# Side-chain swaps in an antibody Fv directed at an actinomycete protein

The target was a pyridoxamine 5'-phosphate oxidase N-terminal domain-containing protein from Actinomycetes.

Target sequence: MPCGYLDHTTDDQGAPMAEPKLSDRSAERIGWLTTVTPKGRPAPRPVWFVLDGADIVVFSKPDTAKLRHIEANPEVSFHLNGNESGGAILVVNGKAHVEEGKASEAPGYLDKYGPAYAAIGFETPDAFDAEYSVRIRLVPDRTWGW

Starting Fv, with heavy (HC) and light (LC) chains each numbered sequentially: VH: QVQLQESGPGLVKPSETLSLTCTVSGFSISMIFLHWVRQAPGKGLEWLGVISDIGKTSYNTPFTSRLTISVDTSKNQFSLKLSSVTAADTAVYYCARSDEFVFDHWGQGTLVTVSS VL: EIVLTQSPDFQSVTPKEKVTITCRASQSVLDVLHWYQQKPDQSPKLLIKHGTTLVSGIPSRFSGSGSGTDFTLTINSLEAEDAATYYCQQQFSSPRTFGQGTKLEIK

Nothing was measured in the laboratory; all structures and effects on binding were computed.

## Design 1: HC Val50Tyr and LC Phe92Tyr

Versus the starting Fv, the first working design, the HC Val50Tyr and LC Phe92Tyr variant was predicted to be a far weaker binder. HC Val50 had grazed target Glu123, while LC Phe92 had lain against target Pro125 and Asp126. The variant could not be placed reliably on the target, so no new contacts were available to explain the loss.

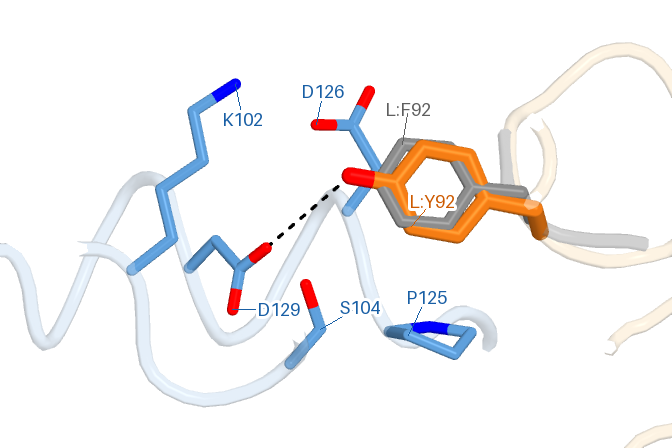
LC Phe92Tyr is shown with the old side chain in gray, the new in orange, and target residues including Ser104, Pro125 and Asp126 in blue. Throughout, dashed lines are the polar contacts of just the one model drawn; the text follows the consensus of the predictions, so the two can differ.

## Design 2: LC Arg96Tyr

The modelled grip of the LC Arg96Tyr variant loosened. Arginine had rested against target Glu123, forming a salt bridge with its carboxylate and a hydrogen bond to its backbone. Tyrosine still hydrogen-bonded to Glu123 and met target Thr124, but a neutral side chain probably could not replace the charge pairing.

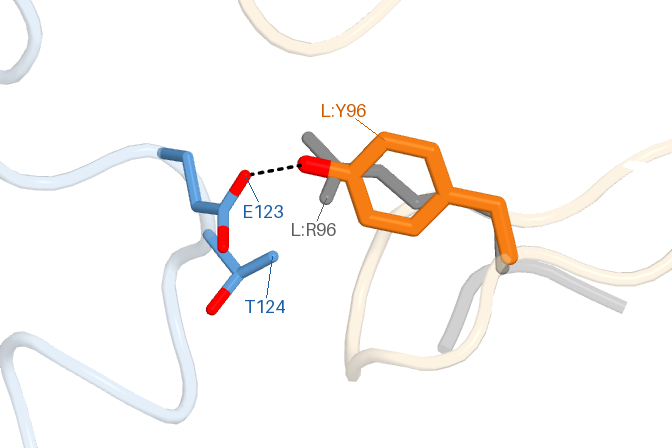
LC Arg96Tyr is shown beside target Glu123 and Thr124.

## Design 3: HC Phe33Trp and HC Val50Tyr

The binder was altered by HC Phe33Trp and HC Val50Tyr, which loosened its predicted grip. Tryptophan kept the phenylalanine's contacts with target Ala118, Phe122 and Glu123 and added Gly121, while tyrosine turned a marginal contact with Glu123 into packing and a hydrogen bond. These gains did not explain the loss, although the larger rings may have crowded each other.

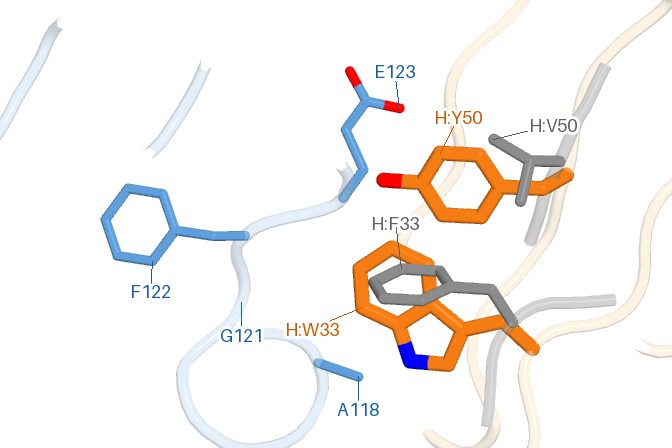
HC Phe33Trp and HC Val50Tyr are shown with target Ala118, Gly121, Phe122 and Glu123.

## Design 4: HC Ser52Leu

On evaluation, the HC Ser52Leu variant was predicted to bind more strongly than the working design. Serine at this CDR-H2 position had made no lasting contact, whereas leucine just reached target Ala118. A nonpolar side chain plausibly suited the methyl group of that helical alanine, though the contact was light. The swap was carried forward.

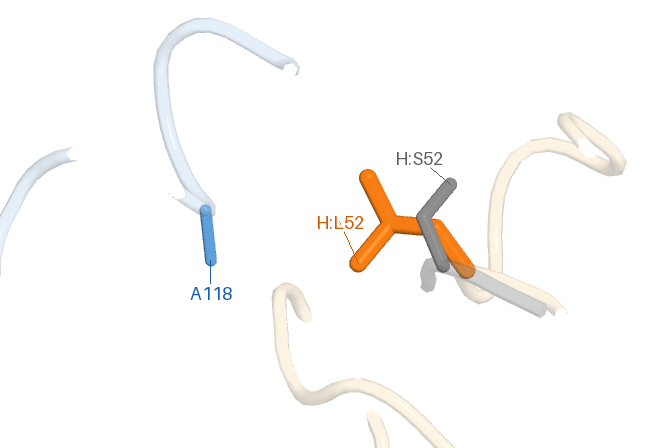
HC Ser52Leu is shown near target Ala118.

## Design 5: LC Val32Asn

Against the working design, the LC Val32Asn variant was expected to be the weaker binder. Valine in CDR-L1 had brushed target Leu110 and Pro125, but asparagine found no steady partner, suggesting that an amide suited this nonpolar patch poorly. A close approach of like charges, LC Asp31 and target Asp111, also disappeared without making up the loss.

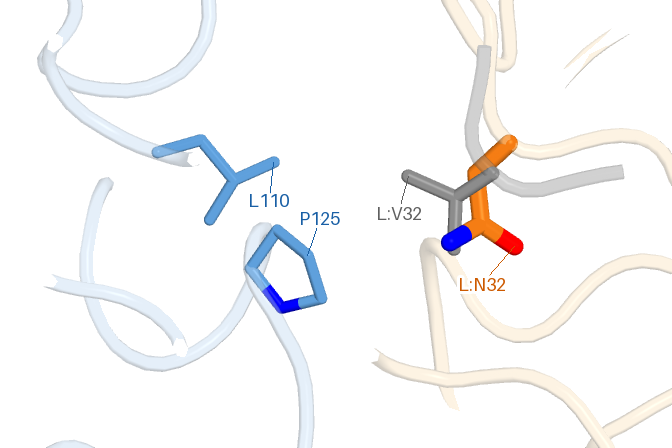
LC Val32Asn is shown with target Leu110 and Pro125.

## Design 6: HC Phe33Met and HC Leu52Asp

With HC Phe33Met and HC Leu52Asp, the computed grip loosened greatly. Methionine retained target Ala118 and Glu123 but lost Phe122, and aspartate gave up the leucine's light touch on Ala118. Removing the ring and bringing a carboxylate toward an acidic surface could each have been costly, but their shares could not be separated.

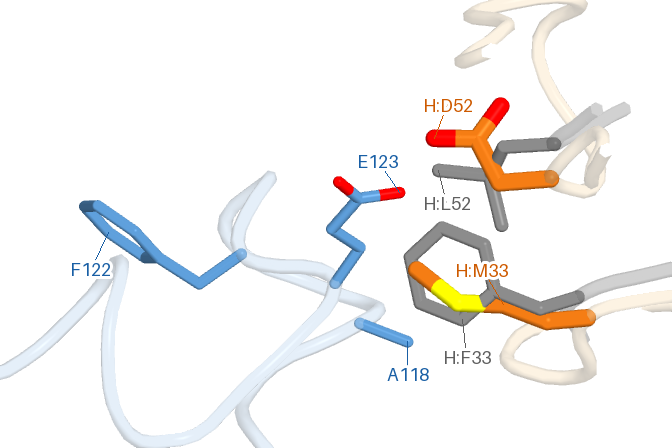
HC Phe33Met and HC Leu52Asp are shown with target Ala118, Phe122 and Glu123.

## Design 7: LC Gln91Leu

The LC Gln91Leu swap was introduced, and the predicted hold on the target weakened. Glutamine and leucine at this CDR-L3 position both only skimmed target Thr124 and Pro125, so the contacts offered no explanation.

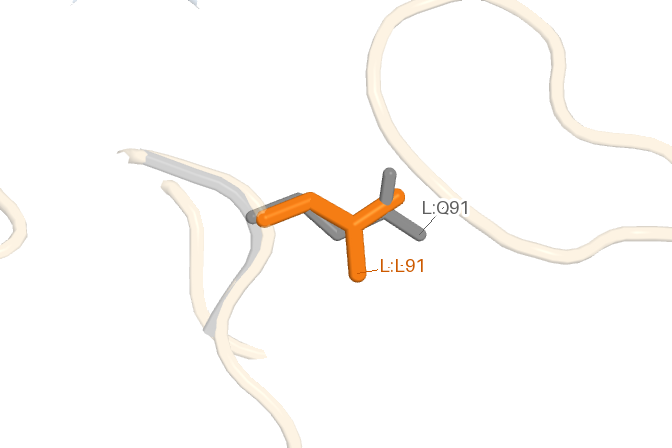
LC Gln91Leu is shown with no target residue close enough to be drawn.

## Design 8: HC Glu100Arg and LC Phe92Ser

Evaluated together, HC Glu100Arg and LC Phe92Ser gave weaker predicted binding than the working design. Where glutamate had grazed target Pro115, arginine packed against it and formed a salt bridge with target Asp111; LC Asp31 also ceased to lie near Asp111. Serine kept the backbone hydrogen bond with target Asp126 and added a side-chain bond, but lost the ring's packing on Pro125 and Asp126. That loss may have outweighed the improved electrostatics.

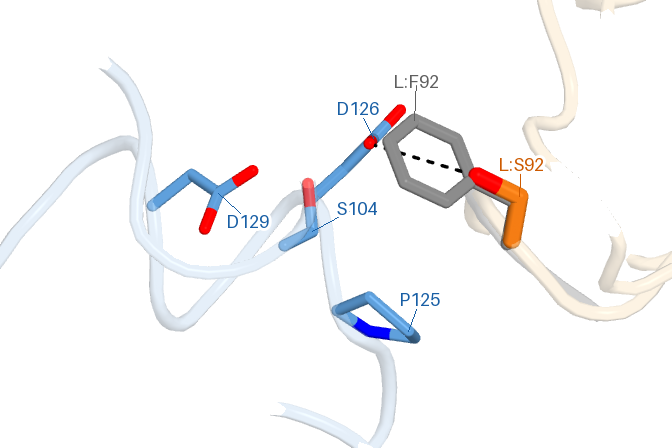
LC Phe92Ser is shown with target Ser104, Pro125, Asp126 and Asp129.

## Design 9: HC Phe101Tyr and LC Ser94His

Relative to the working design, the HC Phe101Tyr and LC Ser94His variant was modelled as the weaker binder. HC Phe101 in CDR-H3 had nestled among target Leu110, Gly114, Tyr117, Glu123, Thr124 and Pro125. Tyrosine gained a hydrogen bond to the target Phe122 backbone but lost Leu110, perhaps because its hydroxyl shifted the ring. Histidine preserved the serine's hydrogen bond to Glu123, while neighbouring LC Ser93 stopped packing against target Asp126. Either swap could have been responsible.

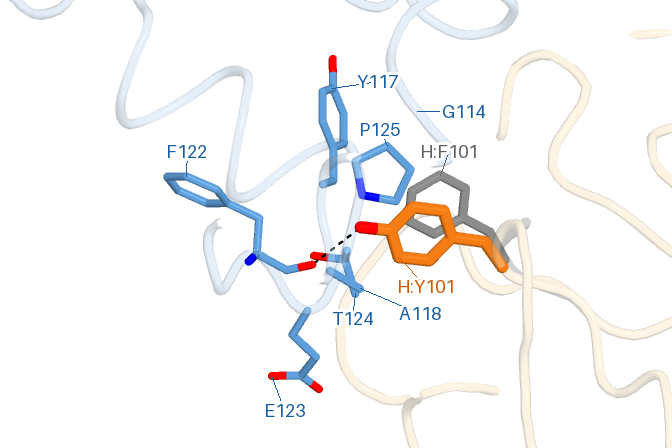
HC Phe101Tyr is shown among target residues including Gly114, Tyr117, Phe122 and Pro125.

## Design 10: LC Leu30Ile

The predicted grip of the LC Leu30Ile variant tightened. Both isomers lay against target Ser104, so the contacts did not reveal why; branching nearer the backbone may have fitted this helical surface better. The swap joined HC Leu52 in the working design.

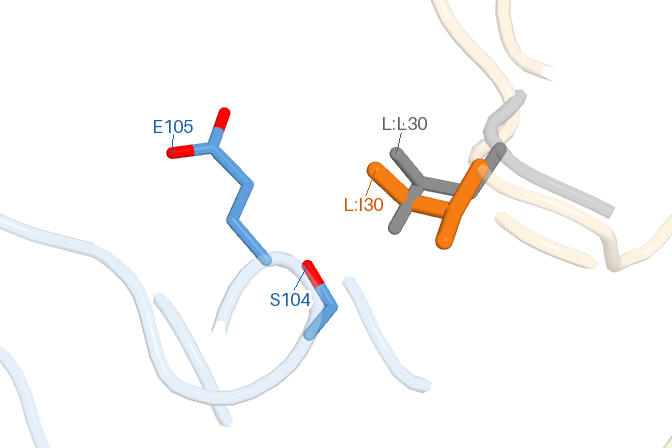
LC Leu30Ile is shown beside target Ser104 and Glu105.

## Design 11: LC Ser94Thr

Altering the binder by LC Ser94Thr left its computed grip about as it was. Threonine hydrogen-bonded to target Glu123 as serine had, and its extra methyl group apparently mattered little. The working design kept serine.

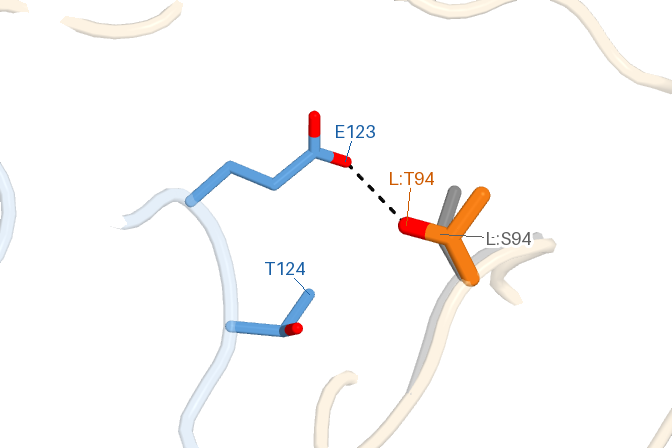
LC Ser94Thr is shown with target Glu123 and Thr124.

## Design 12: LC Val32Ala and LC Ser94Asp

When LC Val32Ala and LC Ser94Asp were evaluated, the variant was predicted to bind far more weakly than the working design. Alanine lost the valine's faint contacts with target Leu110 and Pro125, and aspartate replaced the hydrogen bond to target Glu123 with a neighbouring negative charge. Repulsion and lost nonpolar contact may both have contributed, despite new packing of HC Glu100 against target Pro115.

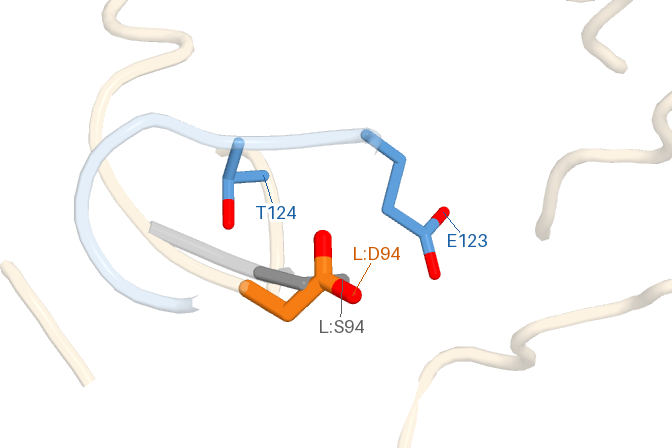
LC Ser94Asp is shown with target Glu123 and Thr124.

## Design 13: LC Ser93Ile

Compared with the working design, the LC Ser93Ile variant was predicted to be the weaker binder. Serine had both touched target Asp126 and hydrogen-bonded to it. Isoleucine kept only the packing, probably leaving the carboxylate short of a polar partner.

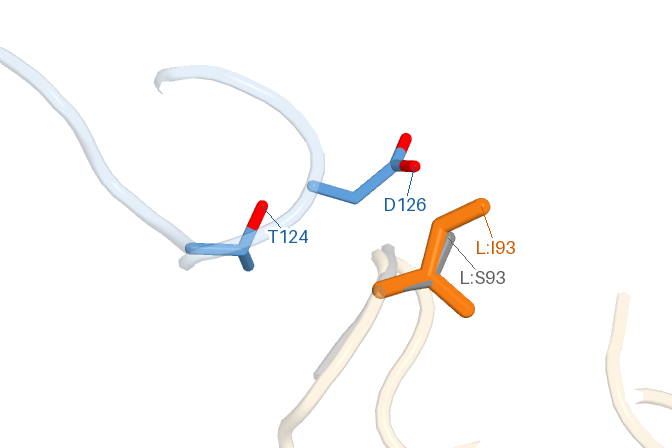
LC Ser93Ile is shown near target Thr124 and Asp126.

## Design 14: HC Ser58Asn and HC Glu100Tyr

With HC Ser58Asn and HC Glu100Tyr, the modelled grip tightened. HC Ser58, hydrogen-bonded to target Glu123 in the starting Fv, by now only grazed it; asparagine both bonded to it and packed against it. HC Glu100 had no stable contact in the working design, whereas tyrosine lay over target Gly114 and Pro115 and hydrogen-bonded to Asp111 and the Leu110 backbone.

A neutral ring plausibly suited this helical patch beside an aspartate better than another acid did, although neither swap was tested alone. A hydrogen bond from HC Lys56 to the target Gly121 backbone was lost. Both swaps were carried forward.

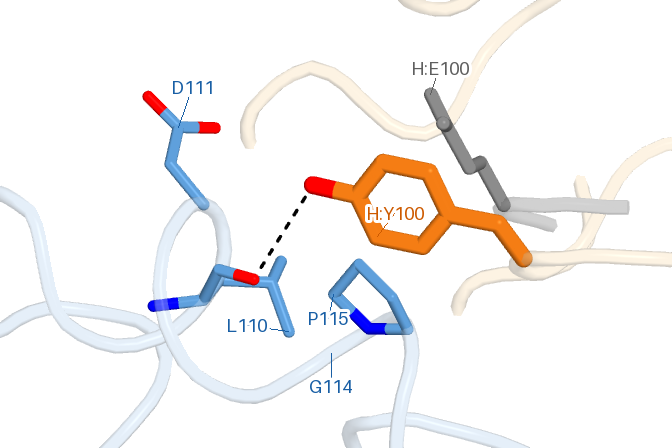
HC Glu100Tyr is shown with target Leu110, Asp111, Gly114 and Pro115.

## Design 15: LC Phe92Ser

The binder was changed by LC Phe92Ser alone, and its expected grip loosened. The backbone hydrogen bond with target Asp126 survived, but the ring's packing against target Ser104, Pro125 and Asp126 vanished, as did the hydrogen bond from LC Ser93 to Asp126. HC Lys56 regained its bond to target Gly121. The result supported the inference that losing this ring had also hurt design 8.

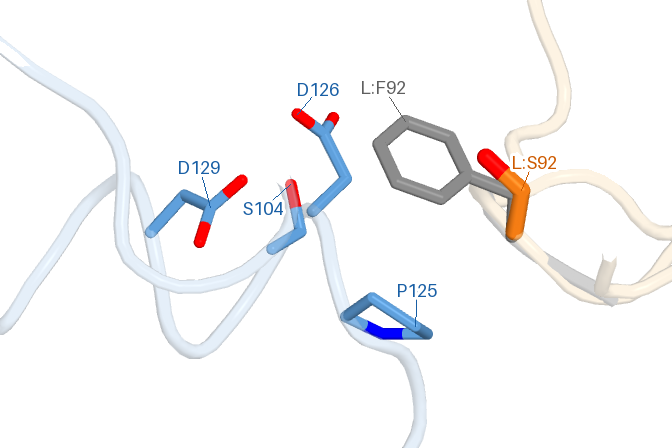
LC Phe92Ser is shown beside target Ser104, Pro125, Asp126 and Asp129.

## Design 16: LC Ile30Ser and LC Phe92Asn

Evaluation of LC Ile30Ser with LC Phe92Asn predicted much weaker binding than that of the working design. Serine traded packing against target Ser104 for a hydrogen bond to its backbone, and asparagine retained only the backbone bond with target Asp126. Small polar groups apparently could not stand in for the nonpolar cover over Ser104 and Pro125.

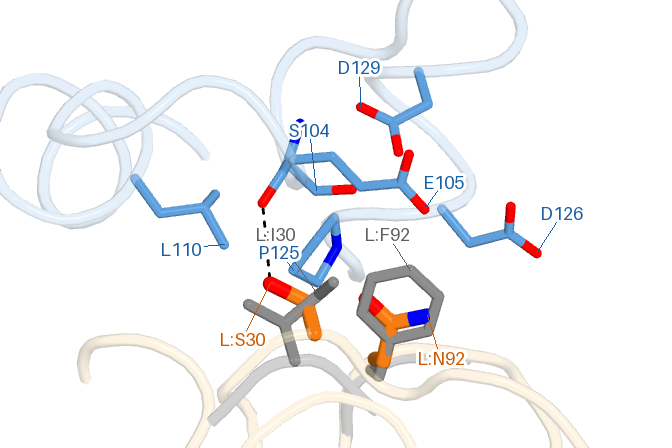
LC Ile30Ser and LC Phe92Asn are shown with target residues including Ser104, Pro125 and Asp126.

## The final design and the target's preferences

Design 14 was the best overall. It carried HC Ser52Leu, HC Ser58Asn, HC Glu100Tyr and LC Leu30Ile, had a confidently modelled interface, and was predicted to bind far more strongly than the starting Fv.

Final sequence: VH: QVQLQESGPGLVKPSETLSLTCTVSGFSISMIFLHWVRQAPGKGLEWLGVILDIGKTNYNTPFTSRLTISVDTSKNQFSLKLSSVTAADTAVYYCARSDYFVFDHWGQGTLVTVSS VL: EIVLTQSPDFQSVTPKEKVTITCRASQSVIDVLHWYQQKPDQSPKLLIKHGTTLVSGIPSRFSGSGSGTDFTLTINSLEAEDAATYYCQQQFSSPRTFGQGTKLEIK

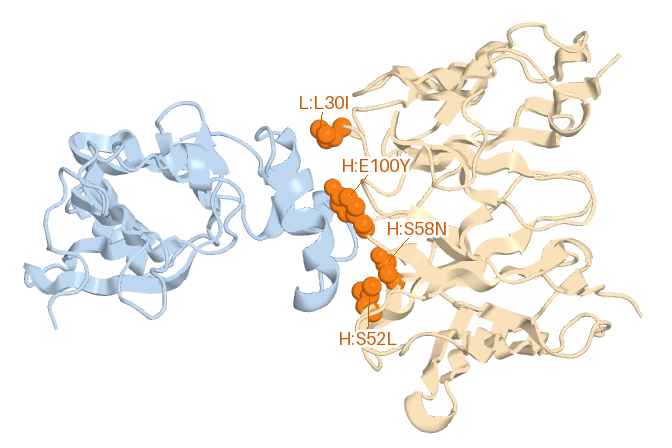
The final complex is shown with the target in pale blue, the binder in pale orange, and side chains that differ from the start as orange spheres.

The predictions favored aromatic rings over the target's helices and the adjoining loop: HC Phe101 between target Leu110, Tyr117 and Pro125, HC Phe33 on Ala118 and Phe122, HC Tyr100 on Gly114 and Pro115, and LC Phe92 on Ser104, Pro125 and Asp126. Of these, only LC Phe92 was tested by a single swap. Around the rings, branched aliphatic side chains were preferred, namely HC Leu52, LC Ile30 and LC Val32.

For the target's acids, the predictions favored complementary partners. Target Glu123 was best served by the positive charge of LC Arg96, a small hydroxyl at LC position 94 and possibly the amide of HC Asn58, and target Asp126 by the hydroxyl of LC Ser93. They argued against replacing nonpolar packing with small polar groups, or LC Gln91 with leucine, and, on the evidence of paired swaps only, against enlarging the existing rings, placing tyrosine at HC position 50 or adding acids near Glu123 and Ala118. A new hydrogen bond or salt bridge was no guarantee of tighter predicted binding when packing was lost with it.